Side-chain changes in a minibinder against a DUF2493 domain-containing protein

The starting design is a 70-residue helical minibinder that lays its third helix across several strands and a neighbouring helix of its target, a DUF2493 domain-containing protein from Actinomycetes. All structures and effects here are expectations from modelling, not measurements, and real binding may differ.

Target sequence: MAGVMTIVGVSGHQRLPDAARLHADRTIREILAAVPGSLVGLSSLAEGADQLFAEILVDLGGTLHAVVPAKGYDATFSGAALDRFQRLLSAADIVTVLDHPEPGEAAYDDAGKFVAENSELLIAVWDGQPARGLGGTADAVAHARRFDRQVVIVWPDGVQRS

Starting binder sequence: MSQEAAKKMLKEAKALLQKLKEMGAISEEEAKEAEEIIEELEKYDELTRRQKSVLFRLTARLHHALKMSQ

In silico complex, binder last:
């Protein structure tokens, strides 16, 4: 059989309690290491889940496809998150910049839906609760399910989101 | 993705495919499949959402092949 390729995307919270981050690091690594054949990962490289996923993917030798929501996205980061964003963007094998003139809820929603509908498997680092006024992970999961994509929820029992 | 971004990706996929063929980094069967997809997509001024997804998957496959050849 010609090479099997699996496209895995990520959605998830930008702020991860330590317990959730450690759980996600272990669980995402297990999921990605078990993928047969070629591995392509889709991430918007947002702080938190997106960057964690991308770091693991690169460690495992997968192909990183960065989905940048808008022009000026880098300006939304600071400190260590900016350093990680720049490093991961540099390591990305493919970069898609969505056609939005500036960052914002519409751009983030578009990027989340782009990732969800183009993934065969969506890893959602998500406590399962409804969005708190920003949309995002809940919307991406709903979108993935509407397109019949597999969704794996990654969250440790009994931990509240930050 | 915009139609302009999609058309750029299509041109890049075509160039990457040619590079892979010259390197011997892609089988004749895979190259033929990729060529047929590229030729079909080149017929359209605007690509549908489904066609953009086909292009996206093709591009991912070609980049992976390049990465594995290095």
């Amino acid at each position: 059989m010609a090479g099997v390729m699996t496209i895995v995307g990520v959605s998830g919270h930008q702020r991860l309690p330590d317990a959730a981050r450690l759980h996600a690091d272990r669980t995402i690594r297990e999921i990605l290491a078990a993928v047969p054949g070629s591995l392509v990962g889709l991430s918007s490289l947002a702080e938190g889940a997106d960057q964690l996923f991308a770091e693991i993917l690169v460690d495992l030798g997968g192909t990183l496809h960065a989905v940048v929501p808008a022009k000026g996205y880098d300006a939304t980061f600071s400190g260590a998150a900016l350093d990680r964003f720049q490093r991961l963007l540099s390591a990305a094998d493919i970069v898609t910049v969505l056609d939005h003139p500036e960052p914002g809820e519409a751009a983030y929603d578009d990027a989340g839906k782009f990732v969800a509908e183009n993934s065969e498997l969506l890893i959602a680092v998500w406590d399962g609760q409804p969005a708190r006024g920003l949309g995002g992970t809940a919307d991406a999961v709903a979108h993935a399910r509407r397109f019949d994509r597999q969704v794996v929820i990654v969250w440790p029992d009994g931990v509240q989101r930050s | 993705m915009s139609q302009e971004a999609a058309k750029k990706m299509l041109k890049e996929a075509k160039a990457l495919l040619q590079k892979l063929k010259e390197m011997g980094a892609i089988s004749e069967e895979e190259a033929k499949e990729a060529e047929e997809i590229i030729e079909e997509l080149e017929k359209y001024d605007e690509l549908t959402r489904r066609q953009k997804s086909v292009l996206f998957r093709l591009t991912a496959r070609l980049h992976h092949a390049l990465k594995m050849s290095q």

In the middle of the interface, the binder's Phe56 sits against Ile7, Leu42, His65, Phe114 and Asn118 of the target. Toward one end of the helix, binder Arg49 forms a salt bridge with target Glu117, and binder Ser53 hydrogen bonds to target Asn118. Toward the other, binder His64 hydrogen bonds to target Ser38, and binder Lys67 pairs with target Asp93. Each step makes substitutions in the working design, meaning the best binder so far, initially this one.

Once M9Q and R57K are introduced in the first step, the predicted interaction stays about the same. Binder Met9, in the first helix, only grazes target Thr96, so glutamine has little to lose there. Binder Arg57 lies against target Ile7 and pairs with Glu120, whereas lysine ends up near the target's like-charged Arg149. That exchange seems tolerable, but the working design stays as it is.

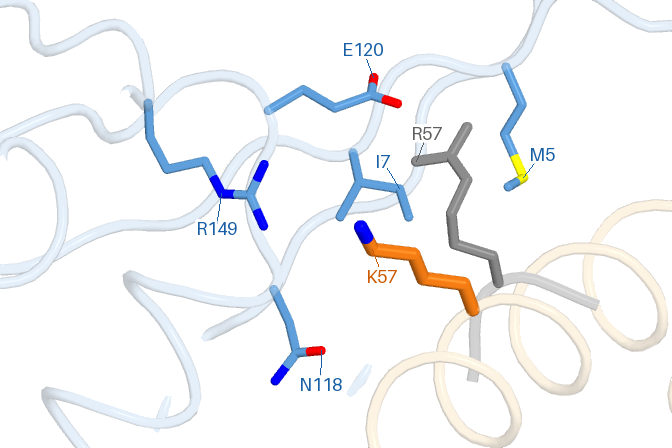
R57K beside target Ile7, Glu120 and Arg149, with the old side chain gray, the new one orange and target residues blue. These views use one predicted model apiece and draw its polar contacts as dashes; the discussion ignores those that don't recur across predictions.

Relative to the working design, R57A with K67Q weakens the predicted association. The model cannot place this variant reliably. Alanine is too short to replace the binder arginine at target Ile7 and Glu120, and glutamine lacks the charge that binder Lys67 offers target Asp93. Either loss could be responsible.

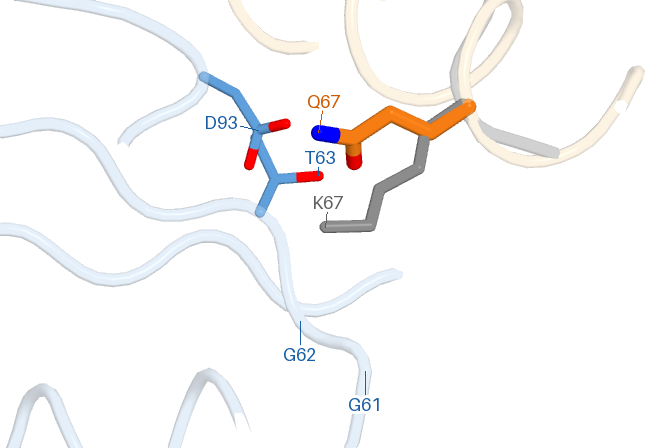
K67Q laid onto the earlier pose, near target Gly62, Thr63 and Asp93.

For R57N with H63Y, computed affinity falls below that of the working design. No dependable pose emerges. Asparagine shortens binder position 57 and removes its charge, while tyrosine puts a larger ring where binder His63 meets the target's Ile94. Their effects cannot be separated.

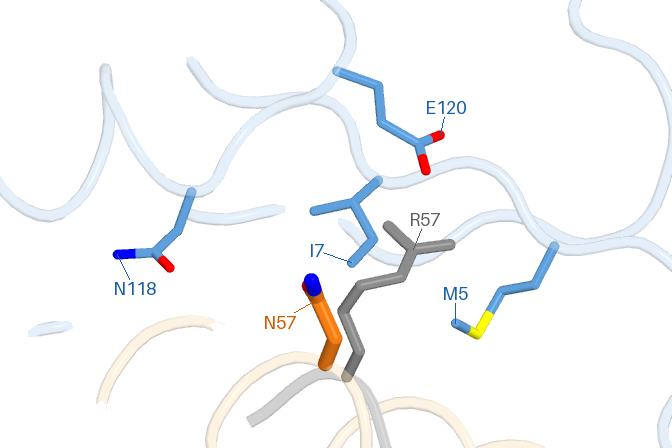
R57N with target Met5, Ile7, Asn118 and Glu120.

Next comes M1F, and the predicted call is enhanced binding. The binder's Met1 only brushes target Thr96, Leu98 and Phe114, while phenylalanine settles against Thr96 and Phe114. A flat, rigid ring plausibly covers this patch better than a flexible methionine. Binder Glu30 also gains contact with target Ala2, and Phe1 joins the working design.

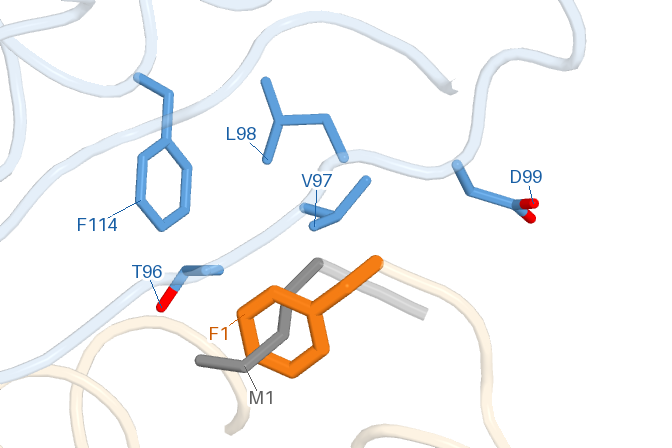
M1F with target Thr96, Leu98 and Phe114.

With M9T and H64K, the binder is expected to bind far less tightly. Its placement becomes uncertain. Binder Met9 contributes little contact, but His64 now nestles among target Met5, Ser38, Val40 and Thr63, hydrogen bonding to the serine and threonine. Lysine probably cannot copy that compact polar fit, although threonine at position 9 might also unsettle the first helix.

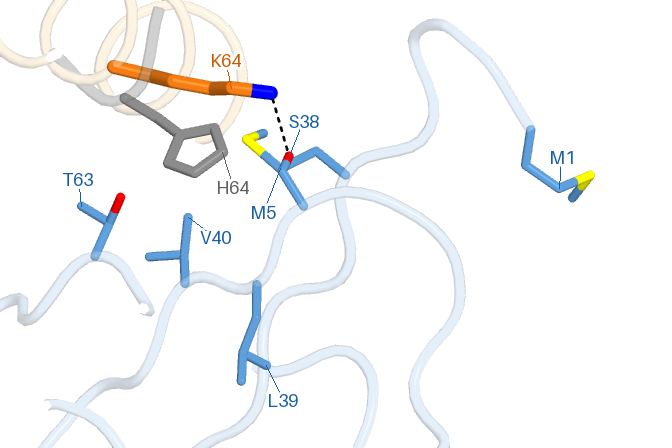
H64K with target Met5, Ser38, Val40 and Thr63.

The F56K and K67S substitutions sharply reduce predicted affinity. No trustworthy complex results. Binder Phe56 rests on target Leu42, His65, Val67, Phe114 and Asn118, a fairly greasy site where burying a lysine charge should be costly. Serine at binder position 67 also gives up the reach and charge needed for target Asp93, so both may contribute.

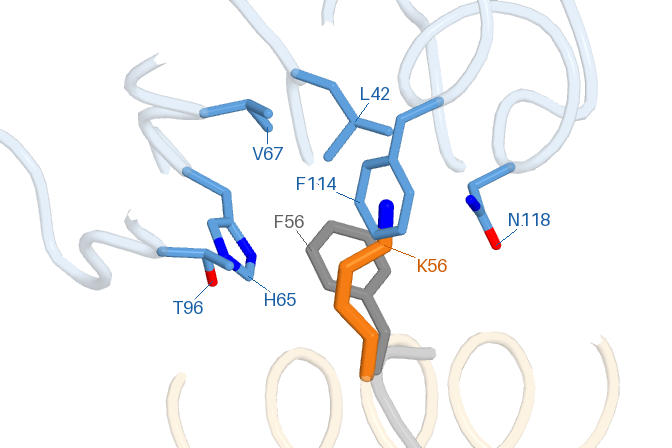
F56K laid onto the earlier pose, among target Leu42, His65, Val67, Phe114 and Asn118.

Once H64Y is introduced, the modelled interaction weakens. Tyrosine still touches target Ser38, but loses the histidine's hydrogen bonds to Ser38 and Thr63 and its packing on Met5, Val40 and Thr63. Binder Lys67 also comes off target Thr63, and a new contact between binder Glu30 and target Met1 does not compensate. The site seems to prefer histidine's smaller ring, with polar atoms in the ring itself.

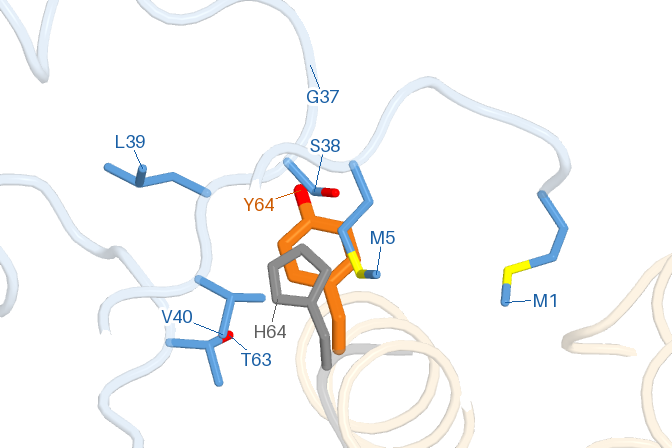
H64Y with target Met5, Ser38, Val40 and Thr63.

Compared with the working design, E30R with H64F weakens the predicted association. The pose is too uncertain to read new contacts from. Phenylalanine at binder position 64 cannot hydrogen bond to target Ser38 or Thr63, which fits the tyrosine result. However, the charge reversal at Glu30, in the binder's second helix beside target Ala2, could matter too.

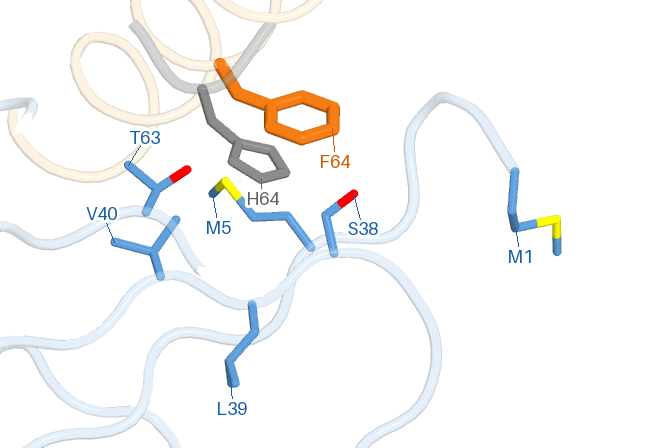
H64F with target Met5, Ser38, Val40 and Thr63.

For R49K with R57Q, computed affinity is greatly diminished. The model finds no convincing arrangement. Binder Arg49 bridges to both Asp110 and Glu117 on the target helix, which a broad guanidinium group may manage better than lysine's single amine. Binder Arg57, now against target Ile7 and near Arg149, loses length and charge at the same time.

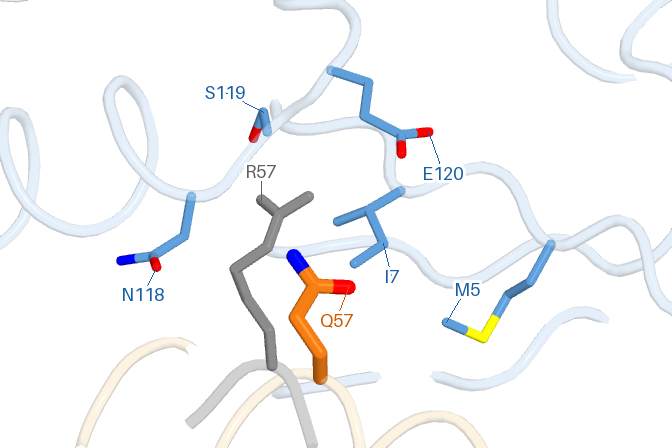
R57Q with target Ile7, Asn118 and Glu120.

The next step tries S53Y with R57F, and the prediction is much reduced binding. There is no reliable pose to inspect. Binder Ser53 hydrogen bonds to target Asn118 at close range, where tyrosine may simply not fit. Phenylalanine at 57 could in principle suit target Ile7, but two large rings a helical turn apart may hold the binder off the surface.

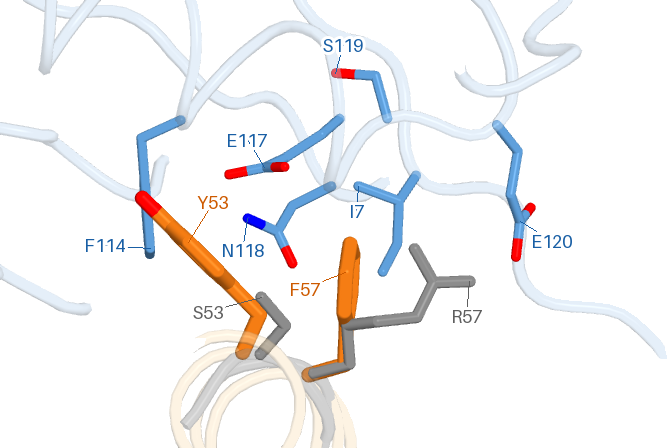
R57F and S53Y laid onto the earlier pose, near target Ile7, Glu117, Asn118 and Glu120.

With R61P, the binder is expected to bind much less tightly. It no longer docks in a well-defined way. Binder Arg61 lies against target Met5, but the larger problem is probably the backbone: proline lacks the amide hydrogen a helix needs and would distort the very helix that carries the interface.

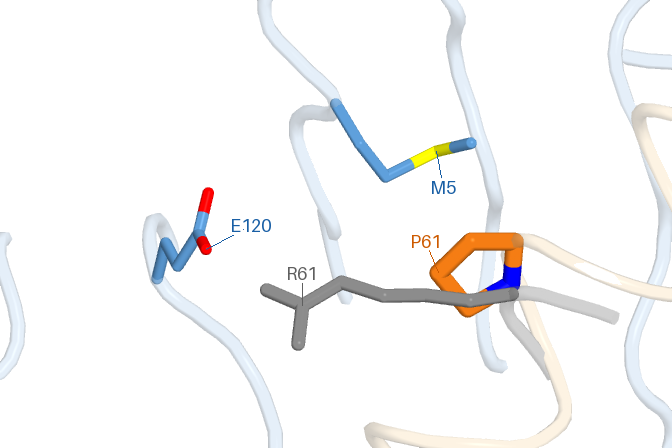
R61P with target Met5 and Glu120.

The K67Q substitution, this time alone, reduces predicted affinity. The pose again becomes doubtful. Binder Lys67 hydrogen bonds to the backbone of target Gly62, leans on Thr63 and forms a salt bridge with Asp93. Glutamine can donate hydrogen bonds but is shorter and neutral, so the charge pair probably matters. This substitution might also account for the earlier result with R57A.

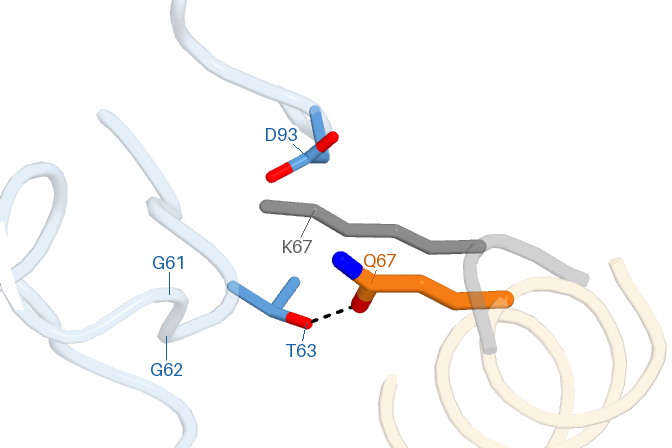
K67Q with target Gly62, Thr63 and Asp93.

Once F1Q and A60V are introduced, the predicted interaction strengthens greatly. Binder Ala60 only skims target Val40, His65 and Ile94, whereas valine packs against Ile7 and Val40, plausibly filling a hydrophobic gap over the strands. Binder Gln1 keeps contact with target Phe114 but lets go of Thr96.

Elsewhere, binder Arg49 gains packing on target Glu117 and Phe147, and binder Arg50 hydrogen bonds to the backbone of target Arg146. Binder Phe56 leaves target Val67, and binder His64 loses its packing on target Ser38 and its hydrogen bond to Thr63. The valine is a tempting explanation for the gain, but neither substitution is tried alone. Both enter the working design.

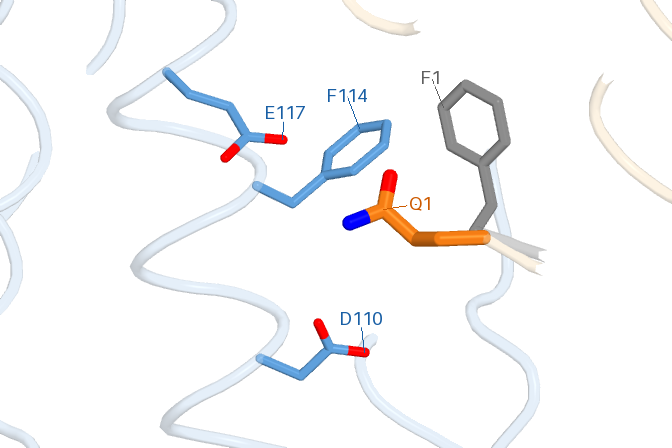
F1Q with target Asp110, Phe114 and Glu117, with the old binder laid onto the new pose.

Against the working design, F56Y weakens the modelled association. Tyrosine keeps the ring's contacts with target Leu42, His65, Phe114 and Asn118, adds Ile7 and hydrogen bonds to His65. But the pose shifts: binder Arg49 loses its packing on target Glu117, and binder Arg50 leaves target Arg146 and Phe147. Binder Arg57 regains target Glu120 and binder His64 recovers its contacts with target Ser38 and Thr63, without making up the difference. Accommodating the hydroxyl seems to cost the grip on the target's helices.

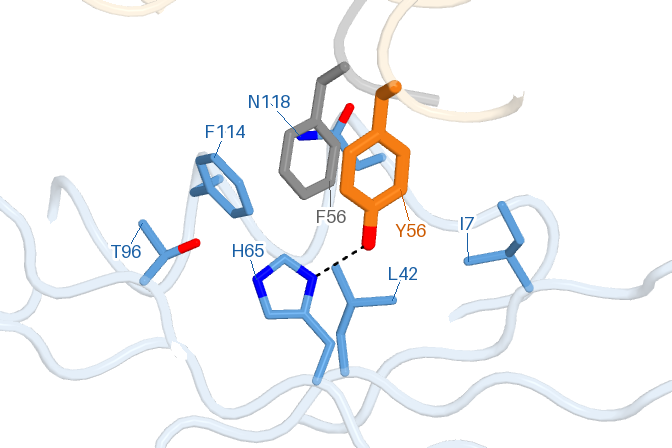
F56Y among target Ile7, Leu42, His65, Phe114 and Asn118.

For S53D with H64T, computed affinity drops steeply. Binder Ser53 hydrogen bonds to target Asn118, Arg149 and the backbone of Glu117, while aspartate hardly reaches Asn118 or Arg149. Its side chain cannot donate a hydrogen bond to a backbone carbonyl, which may be part of the trouble. Binder Thr64 trades histidine's packing on target Met5 for a hydrogen bond to Thr63.

As with F56Y, binder Arg49 loses packing and Arg50 loses its hold. New contacts from binder Arg57, Val60 and Arg61 to target Glu120, Ile94 and Gly3, respectively, do not rescue the variant.

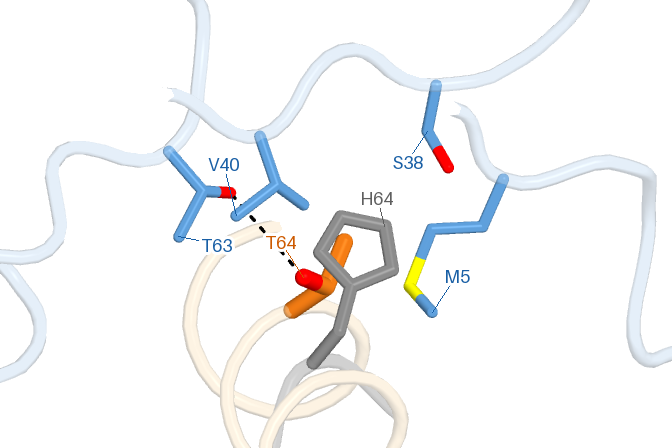
H64T with target Met5, Ser38, Val40 and Thr63.

Next up is R50W with R57D, and the predicted call is greatly reduced binding. The model settles on no clear pose. Tryptophan is unlikely to reproduce the way binder Arg50 reaches the backbone of target Arg146 while lying on Phe147. Aspartate at binder position 57 might seem a match for target Arg149, but it is probably too short to keep packing on Ile7 and Asn118, and the target's acidic Glu120 is nearby.

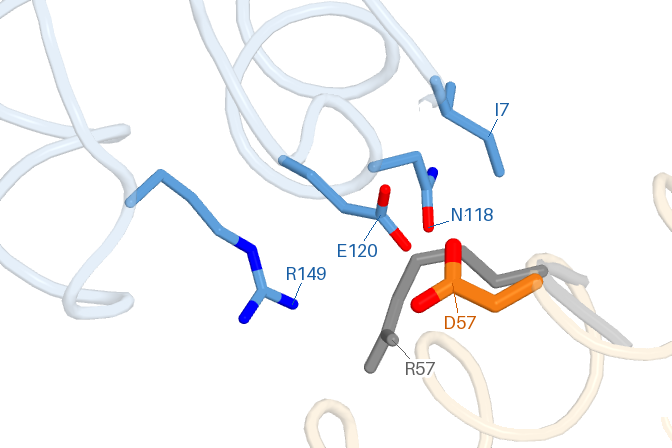
R57D laid onto the earlier pose, near target Ile7, Asn118, Glu120 and Arg149.

With M9L and H63R, the binder is expected to bind more tightly. Neither methionine nor leucine at binder position 9 holds a steady contact with the target, and Arg63 rests on target Ile94 just as histidine does. The only new contact is binder His64 packing on target Ser38 again, so the contacts explain little of the gain. Both substitutions are carried forward.

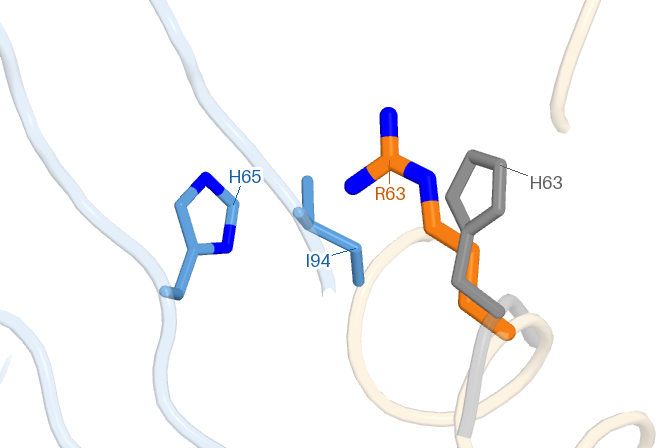
H63R with target His65 and Ile94.

That variant is the best overall. It differs from the start by M1Q, M9L, A60V and H63R, is predicted to bind far better, and has a confidently modelled interface.

Final binder sequence: QSQEAAKKLLKEAKALLQKLKEMGAISEEEAKEAEEIIEELEKYDELTRRQKSVLFRLTVRLRHALKMSQ

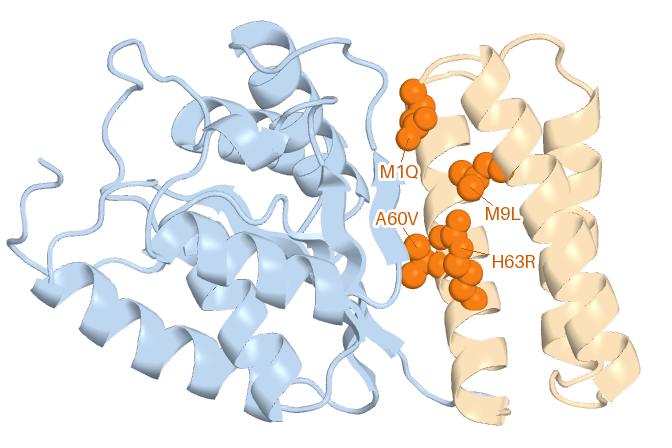
The whole final complex, with the target pale blue, the binder pale orange and side chains that differ from the start as orange spheres.

For this target, the predictions favor an unbroken helix with a hydrophobic centre. That means phenylalanine at binder position 56, against target Leu42, His65 and Phe114, and probably valine at 60, against Ile7 and Val40. At one end they favor binder Arg49 and Arg50 on target Glu117, Arg146 and Phe147, with a small hydrogen-bond donor at 53 facing Asn118. At the other, they favor binder His64 by target Ser38 and Lys67 paired with target Asp93. A long, positive side chain seems to suit binder position 57, and arginines at 61 and 63 lie on target Met5 and Ile94. Positions 1 and 9 look more forgiving.

The predictions argue against proline in the binding helix, tyrosine at 56 or 64, and losing the charge at 67. With less certainty, since these come from paired substitutions, they also disfavor charge at 56, bulk or acid at 53, and replacing the arginines at 49 and 50. An extra hydrogen bond or salt bridge is not expected to help if it comes at the expense of the contacts with the target's helices.